The target is a bacterial protein containing a DUF302 domain. Its binding site combines exposed helical surfaces, a loop that follows one of the helices, and several charged residues on nearby strands.

Target sequence: MEAQGLKSLESRYSVHQTMDRLEELLRGKGIKIFARFDQAAEALAVGIAMPPMELLIFGDPKTGSPLMIKYPSLAIDLPLKALAWESEEKKVYLSFNSTDYFVGRHHVAGEPFKPVEGLLAQAVDEEPGPAQAKGR

The binder is an antibody Fv with the starting sequence: VH: QITLKESGPTLVKPTQTLTLTCTVSGFSRTYYYINWIRQPPGKALEWLGVIMYNDNAVYNAAFMSRLTITKDNSKNQVVLTMNNMDPVDTATYYCARGSDHSSYFAFGYWGQGTLVTVSS VL: DIQMTQSPSSLSASVGDRVTITCKASQDISNRLAWYQQKPGKAPKLLIYDASNRFTGVPDRFSGSGYGTDFTFTISSLQPEDIATYFCQQYSYQPFTFGQGTKLEIK

Folding the sequences together gives this model.
């Protein structure tokens, strides 16, 4: 069952590889990485082995700050977040808040996060760089 | 070819510190956890701990007061340090890797093991 | 810690026989159960993970099943090279724990 307001893309890479790829793509566009959490490692530290799961928190203050001035409540959902996780079927997904989520919750006009969705799609895509194509 | 190999001393005296090195090849250390597991002669395997991404390590509580696992990425090595060795710590020590990226703790790849004897 | 109890502790069977080994966990471990083969002086070899999935290169005669606390490992037609000790391992909760093993001999 899919969560409302959440968009998920299937990744052809592992959780960790998906996040490495996303992080590289975001940095290449000058987008700031605020944090990266290894949820499976945190769980193991308290005794629970869970499937791979990592959360990335990222954004661009130049773009996000004007939006938060106009829509103050949007700040509870910024910086942007992406979740890479593995299902019981061993499929990897990259999940993030959809445009409909921001529109419905905060009444955000337009699609200010559409370019980021393109980078998220590239992170899961079949077109790895030449140096990365050798089964890293 | 995926390989792991343990190296270090085979004999230590009680109270001494054991240092073992696991050298890995054929896979990127950045995408797999490395576990240390030991087997006392004639007994079941015992999981000691794991080093994960970003140098996070998690230890079996029975050993955590005297156990440290670290890595040296420049040499593709993971290092086990165990203080205050006792004759009951005599065992074959293995380093091991998960079977794939999604099965980190079903150990598909093992080193050959190294027998460490603790004796005065 | 989760205790893993295997049955039987040893068994003897003929080539071609079906062999069954069981493993019981002291609490629910979902399907996070692996089976290993170990020959004297050698490192363990992973055969089955997630209770029922064969690891790469493992012959079809090896299989596993179970969920929760009760797990079964089967060799459908025993071969001479299958002489070894077999043991289970849970990996739902650390410390990850192993069964004491089942020593398999061929008549």
């Amino acid at each position: 069952m899919e969560a409302q307001g959440l968009k998920s893309l299937e990744s052809r890479y592992s959780v960790h590889q998906t996040m490495d790829r996303l992080e590289e793509l975001l940095r290449g566009k000058g987008i700031k990485i605020f944090a990266r959490f290894d949820q499976a490692a945190e769980a193991l530290a308290v005794g629970i082995a869970m499937p791979p799961m990592e959360l990335l928190i990222f954004g661009d203050p130049k773009t996000g700050s004007p939006l938060m001035i106009k829509y103050p409540s949007l700040a509870i959902d910024l910086p942007l977040k992406a979740l890479a996780w593995e299902s019981e079927e061993k499929k990897v997904y990259l999940s993030f808040n959809s445009t409909d989520y921001f529109v419905g919750r905060h009444h955000v006009a337009g699609e200010p996060f559409k370019p980021v969705e393109g980078l998220l799609a590239q992170a899961v895509d079949e077109e790895p760089g030449p140096a990365q194509a050798k089964g890293r | 070819q995926i390989t792991l190999k343990e190296s270090g001393p085979t004999l230590v005296k009680p109270t001494q510190t054991l240092t073992l090195t696991c050298t890995v090849s054929g896979f990127s250390r950045t995408y797999y956890y490395i576990n240390w597991i030991r087997q006392p002669p004639g007994k079941a395997l015992e999981w000691l701990g794991v080093i994960m991404y970003n140098d996070n390590a998690v230890y079996n509580a029975a050993f955590m007061s005297r156990l440290t696992i670290t890595k040296d990425n420049s040499k593709n090595q993971v290092v086990l340090t165990m203080n205050n060795m006792d004759p009951v710590d005599t065992a074959t020590y293995y380093c091991a890797r998960g079977s794939d990226h999604s099965s980190y703790f079903a150990f598909g790849y093992w080193g050959q093991g190294t027998l460490v004897t603790v004796s005065s | 810690d989760i205790q893993m109890t295997q049955s039987p502790s040893s068994l003897s069977a003929s080539v071609g026989d079906r062999v069954t080994i069981t493993c019981k966990a002291s609490q629910d471990i979902s399907n996070r159960l692996a089976w290993y083969q170990q020959k004297p002086g050698k490192a363990p070899k992973l055969l089955i993970y997630d209770a029922s999935n064969r690891f790469t290169g493992v012959p079809d005669r090896f299989s596993g099943s179970g969920y929760g606390t009760d797990f079964t490992f089967t060799i459908s037609s025993l071969q001479p090279e299958d002489i070894a000790t077999y043991f289970c391992q849970q990996y739902s909760y650390q410390p990850f724990t192993f069964g004491q093993g089942t020593k398999l001999e061929i008549k």

Residues are numbered sequentially along each chain, not by an antibody scheme. All structures and outcomes described here are computational predictions, and none has been tested experimentally. Each variant is compared with the template, the best design up to that point.

The predicted outcome of heavy N56R, in CDR-H2, is a gain in binding. The original asparagine only grazes target Ala41, whereas arginine packs against it and forms a salt bridge with target Glu42. The longer, positively charged side chain probably suits a helix that presents a small nonpolar residue beside an acid. Although a hydrogen bond from heavy Tyr31 to target Asp20 is lost, this variant becomes the template.

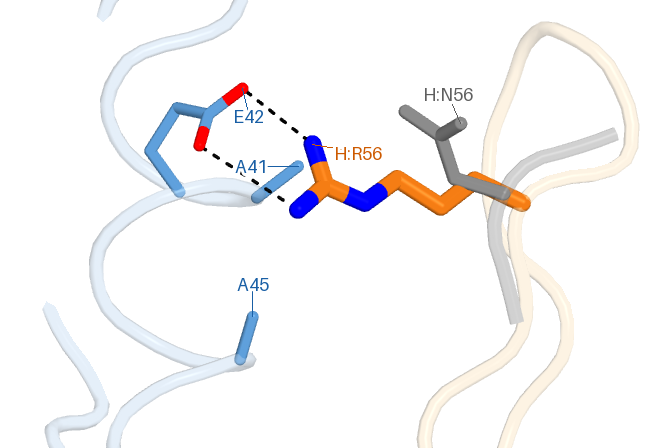
Heavy N56R beside target Ala41, Glu42 and Ala45, with the old side chain in gray, the new one in orange and target residues in blue. These views use one predicted model apiece and draw its polar contacts as dashes; the text counts only contacts that most of the models share.

With heavy Y31N in place in CDR-H1, the Fv is predicted to bind better. Tyrosine lies against target His16 and Gln17, while asparagine only brushes these residues and Asp20. Heavy Met52 also loses its packing against target Leu44. The reduced contact does not explain the gain, though a bulky ring may be awkward to accommodate here. The substitution is carried forward.

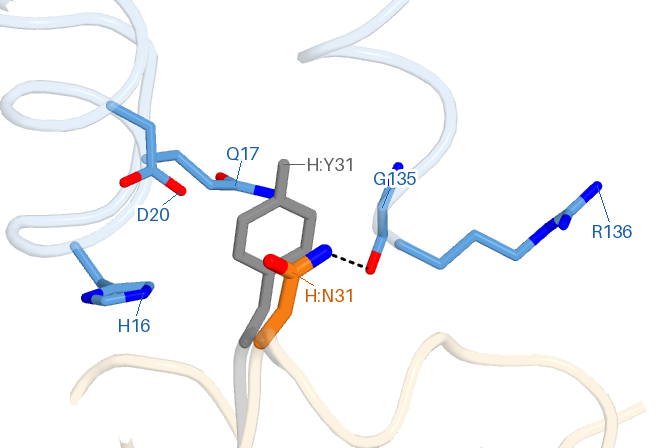
Heavy Y31N with target His16, Gln17, Asp20, Gly135 and Arg136.

Heavy Y53G, in CDR-H2, is expected to lower affinity. The tyrosine rests against target His16, and glycine keeps no stable contact with the target. Elsewhere, heavy Asn31 gains packing with target His16 and heavy Met52 with target Leu44, while heavy Arg56 loses its packing with target Ala41. These shifts apparently fail to compensate for the missing ring, and the template keeps its tyrosine.

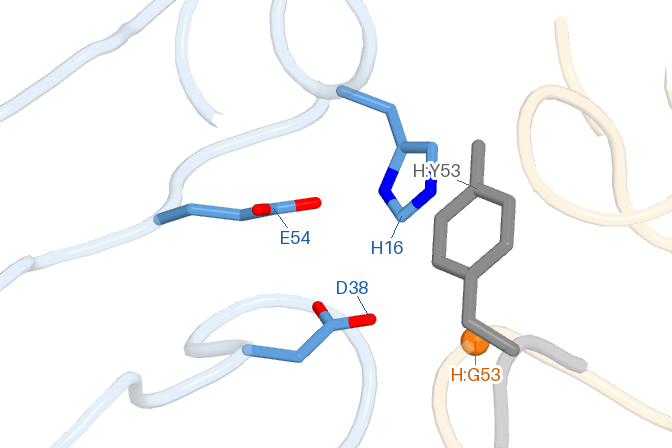
Heavy Y53G with target His16, Asp38 and Glu54.

As a variant of the template, heavy N31D is modelled as an about equally effective binder. The light contacts of asparagine with target His16, Gln17 and Asp20 give way to a carboxylate close to the like charge of Asp20. Any repulsion seems to cost little, perhaps because solvent screens the charges. The template is unchanged.

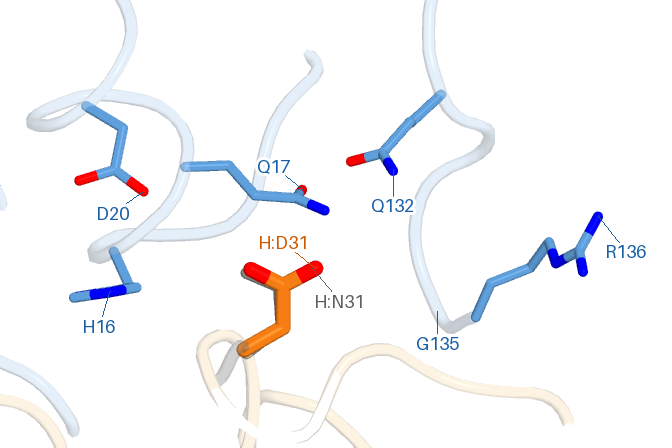
Heavy N31D among target residues including His16, Gln17, Asp20 and Arg136.

Predicted binding with heavy Y53S worsens. Serine still packs against target His16, so contact alone is evidently insufficient. A small hydroxyl-bearing side chain probably cannot replace the broad surface that tyrosine offers to the histidine ring. The substitution is not retained.

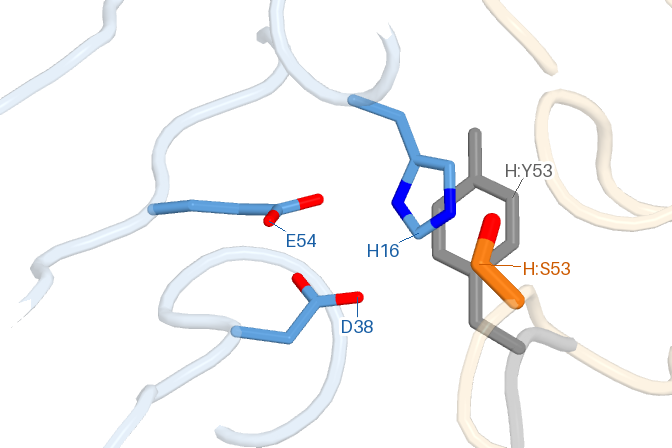
Heavy Y53S near target His16, Asp38 and Glu54.

Light Y91H, in CDR-L3, appears to have no appreciable effect on computed binding. Tyrosine and histidine each make only glancing contact with target Ala49. With so little of either ring engaged, a smaller and more polar one presumably changes little at the interface. Light Tyr91 stays in the template.

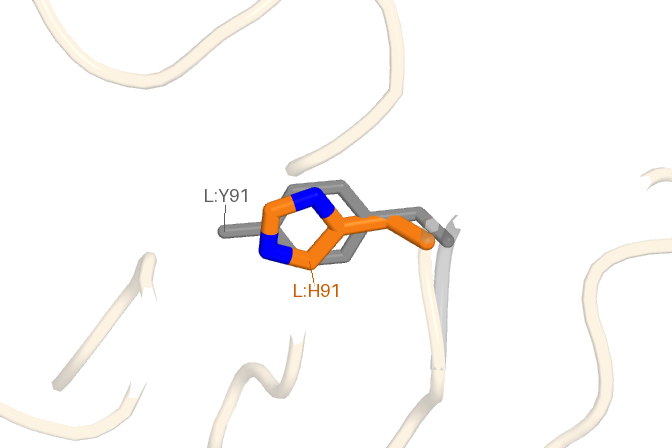
Light Y91H, with no target residue near enough to be drawn.

The modelled outcome of heavy Y53L is a loss in binding strength. Leucine, like tyrosine, packs against target His16, and it preserves much of the hydrophobic bulk, but it is branched instead of flat. Taken with the glycine and serine variants, this suggests that aromatic shape, or the reach of the whole phenol group, matters here. The template again keeps tyrosine.

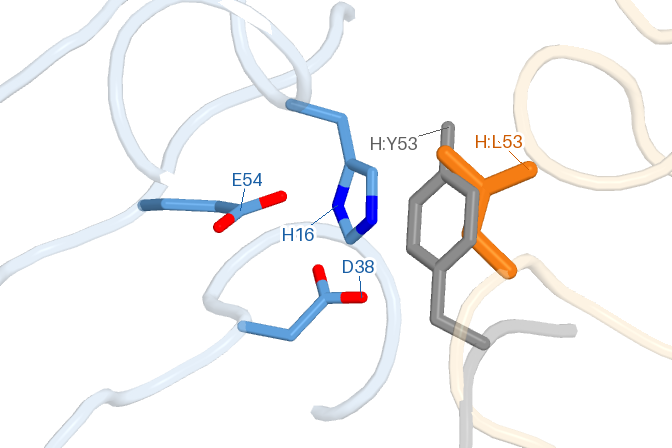
Heavy Y53L alongside target His16, Asp38 and Glu54.

With heavy T30V in CDR-H1, the Fv is predicted to bind about the same. Threonine only skims target His16 in the template, whereas valine forms a backbone hydrogen bond to it. The starting design makes that bond with threonine, so it is not specific to valine. Heavy Arg56 meanwhile loses its packing against target Ala41. The threonine hydroxyl seems dispensable, but the substitution offers no advantage and is not kept.

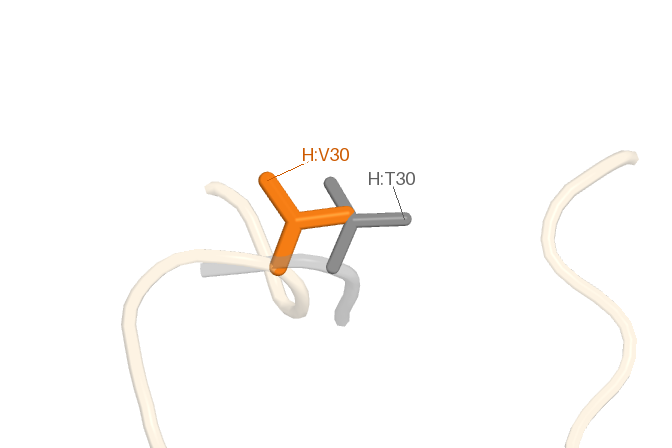
Heavy T30V, with no target residue within drawing distance.

Heavy Y104R, in CDR-H3, is expected to raise affinity. Tyrosine packs against target Pro52, and arginine preserves that contact while adding a hydrogen bond to the backbone of target Met50. Arginine can plausibly do both because its long side chain provides a packing surface and ends in donors suited to a loop carbonyl. This variant becomes the template, with heavy Arg104 joining Asn31 and Arg56.

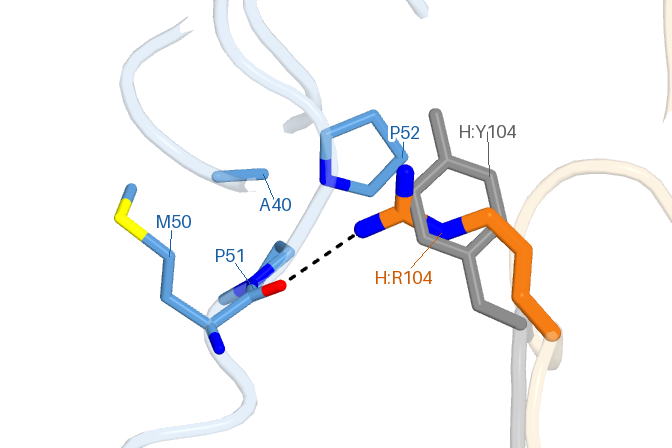
Heavy Y104R with target Ala40, Met50, Pro51 and Pro52.

As a variant of the updated template, heavy Y53G is a weaker predicted binder. Packing against target His16 again disappears, leaving the glycine without a lasting contact. Heavy Thr30 gains a backbone hydrogen bond to the same histidine, which seems an inadequate substitute. The preference for tyrosine thus persists after the change in CDR-H3, and the template stands.

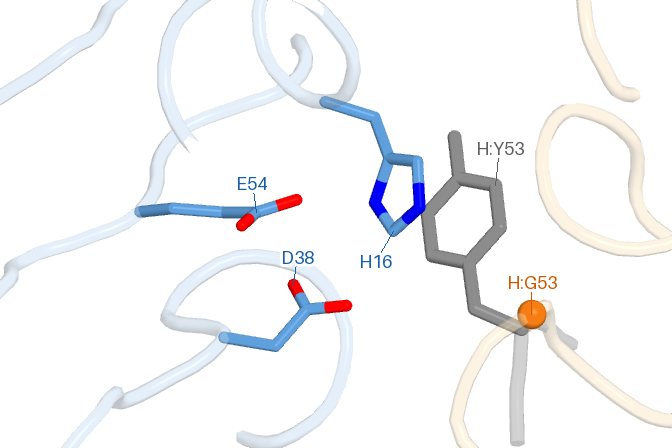
Heavy Y53G shown with target His16, Asp38 and Glu54.

Computed binding with heavy R104Q worsens. Glutamine holds no consistent contact with the target, giving up both the hydrogen bond to the Met50 backbone and the packing against Pro52, although heavy Met52 regains its packing with target Leu44. Glutamine can also donate hydrogen bonds, so its shorter reach or lack of charge is the likely shortcoming. Heavy Arg104 is retained.

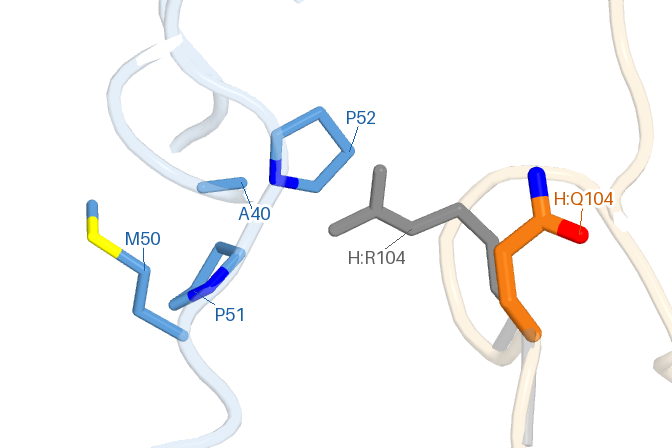
Heavy R104Q near target Ala40, Met50, Pro51 and Pro52.

Heavy M52W, in CDR-H2, appears to impair predicted binding severely. Methionine packs against target Ala41, while tryptophan contacts target Asp38, Ala41 and Leu44 and forms a hydrogen bond to Asp38. Heavy Thr30 also gains its backbone hydrogen bond to target His16, but heavy Phe105 no longer packs against target Ala49.

These contacts do not readily explain so large a loss. One possibility is that the rigid indole crowds the helix and disturbs the fit of CDR-H3 against the adjoining target loop. A more extensively connected side chain need not make a better interface, and the template keeps methionine.

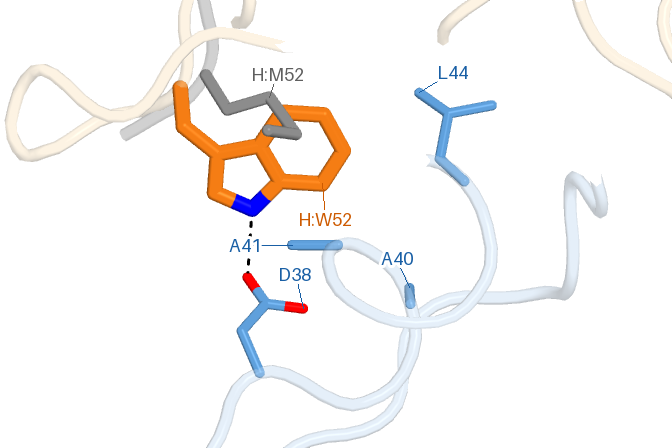
Heavy M52W with target Asp38, Ala40, Ala41 and Leu44.

The predicted outcome of light Q94Y, in CDR-L3, is a large loss of binding. Glutamine donates a hydrogen bond to the backbone of target Leu44, packs against Leu44 and Gly47, and pairs its own backbone with that of Gly47. The tyrosine variant cannot be placed reliably on the target, so its contacts are unknown. A bulky ring probably cannot reproduce the close polar fit where the target helix runs into the loop. Light Gln94 is kept.

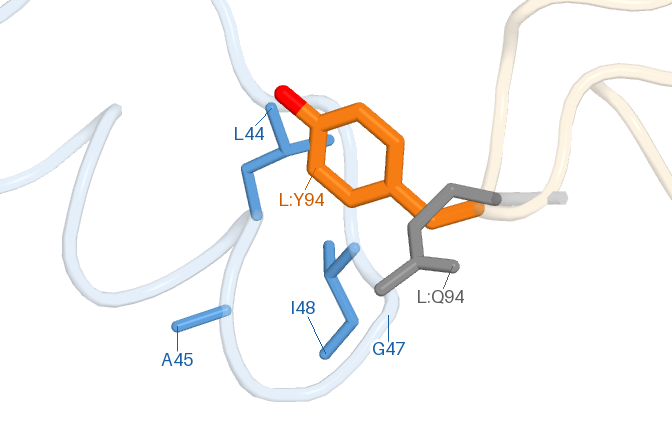
Light Q94Y superimposed on the template's pose, with target Leu44, Ala45, Gly47 and Ile48.

With heavy N31G in place, the Fv is expected to bind about as well as the template. The faint contacts of asparagine with target His16, Gln17 and Asp20 disappear at no evident cost. Since aspartate and glycine both match asparagine, the earlier gain from Y31N more likely reflects removal of tyrosine than any interaction specific to asparagine. The template does not change.

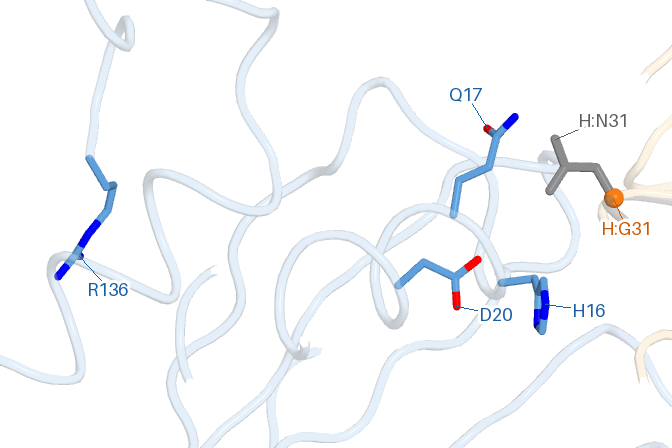
Heavy N31G with target His16, Gln17, Asp20 and Arg136.

Heavy S102L, in CDR-H3, is expected to lower affinity. Serine forms a hydrogen bond with target Glu86 and lies against target Lys90. Leucine touches both residues but has no hydroxyl to supply the bond. Placing a larger nonpolar group against these charges probably hinders their solvation while giving them no polar partner in return. Serine remains in the template.

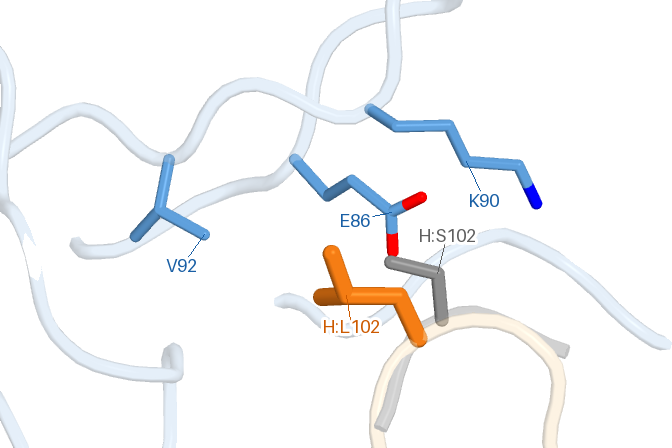
Heavy S102L beside target Glu86, Lys90 and Val92.

As a variant of the template, light S92N, in CDR-L3, is computed to be a comparably effective binder. Serine and asparagine make the same main-chain hydrogen bond with the backbone of target Ala49. Neither side chain takes part in that bond, which probably explains the tolerance. The substitution is not carried forward.

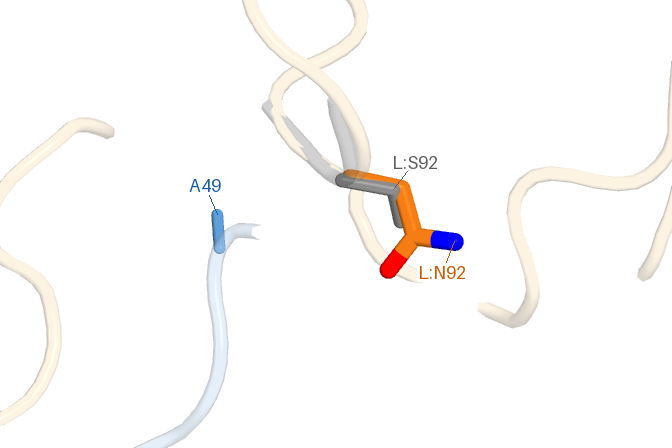
Light S92N next to target Ala49.

The best design overall carries heavy Y31N, N56R and Y104R, with the light chain unchanged. It is predicted to bind far better than the starting design, and its interface is modelled with confidence.

Its sequence is: VH: QITLKESGPTLVKPTQTLTLTCTVSGFSRTNYYINWIRQPPGKALEWLGVIMYNDRAVYNAAFMSRLTITKDNSKNQVVLTMNNMDPVDTATYYCARGSDHSSRFAFGYWGQGTLVTVSS VL: DIQMTQSPSSLSASVGDRVTITCKASQDISNRLAWYQQKPGKAPKLLIYDASNRFTGVPDRFSGSGYGTDFTFTISSLQPEDIATYFCQQYSYQPFTFGQGTKLEIK

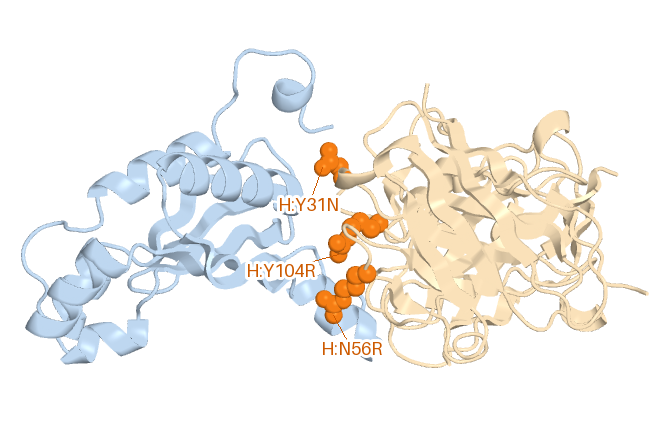
The final complex, with the target in pale blue, the Fv in pale orange and the side chains that differ from the start as orange spheres.

The predictions favor a binder that closely follows the target helix and loop from Ala41 to Pro52. Arginine suits both ends of this stretch, combining packing with a polar interaction: heavy Arg56 reaches target Glu42, and heavy Arg104 reaches the backbone of target Met50. Between them, light Gln94 supplies an amide for the backbone at the end of the helix, and the flexible heavy Met52 fits against target Ala41. Heavy Val58 and Phe105 and light Tyr93 and Phe96 cover the nonpolar surface formed by target Leu44, Ala45, Ile48 and Ala49, although no variant tests them.

Outside this stretch, the predictions favor an aromatic tyrosine at heavy position 53 against target His16 and a small hydrogen-bonding residue at heavy position 102 beside target Glu86. Heavy His101 contacts target Ser14 and the backbone of Arg136, and light Asp50 forms a salt bridge with target Lys90, but these positions are also untested. Heavy position 30 and light positions 91 and 92 tolerate the modest changes tried, and heavy position 31 accepts asparagine, aspartate or glycine.

The changes to avoid most, by predicted binding, are tryptophan at heavy position 52 and tyrosine at light position 94. On the heavy chain, the predictions also disfavor tyrosine at position 31, smaller nonaromatic residues at 53, leucine at 102, and glutamine in place of arginine at 104.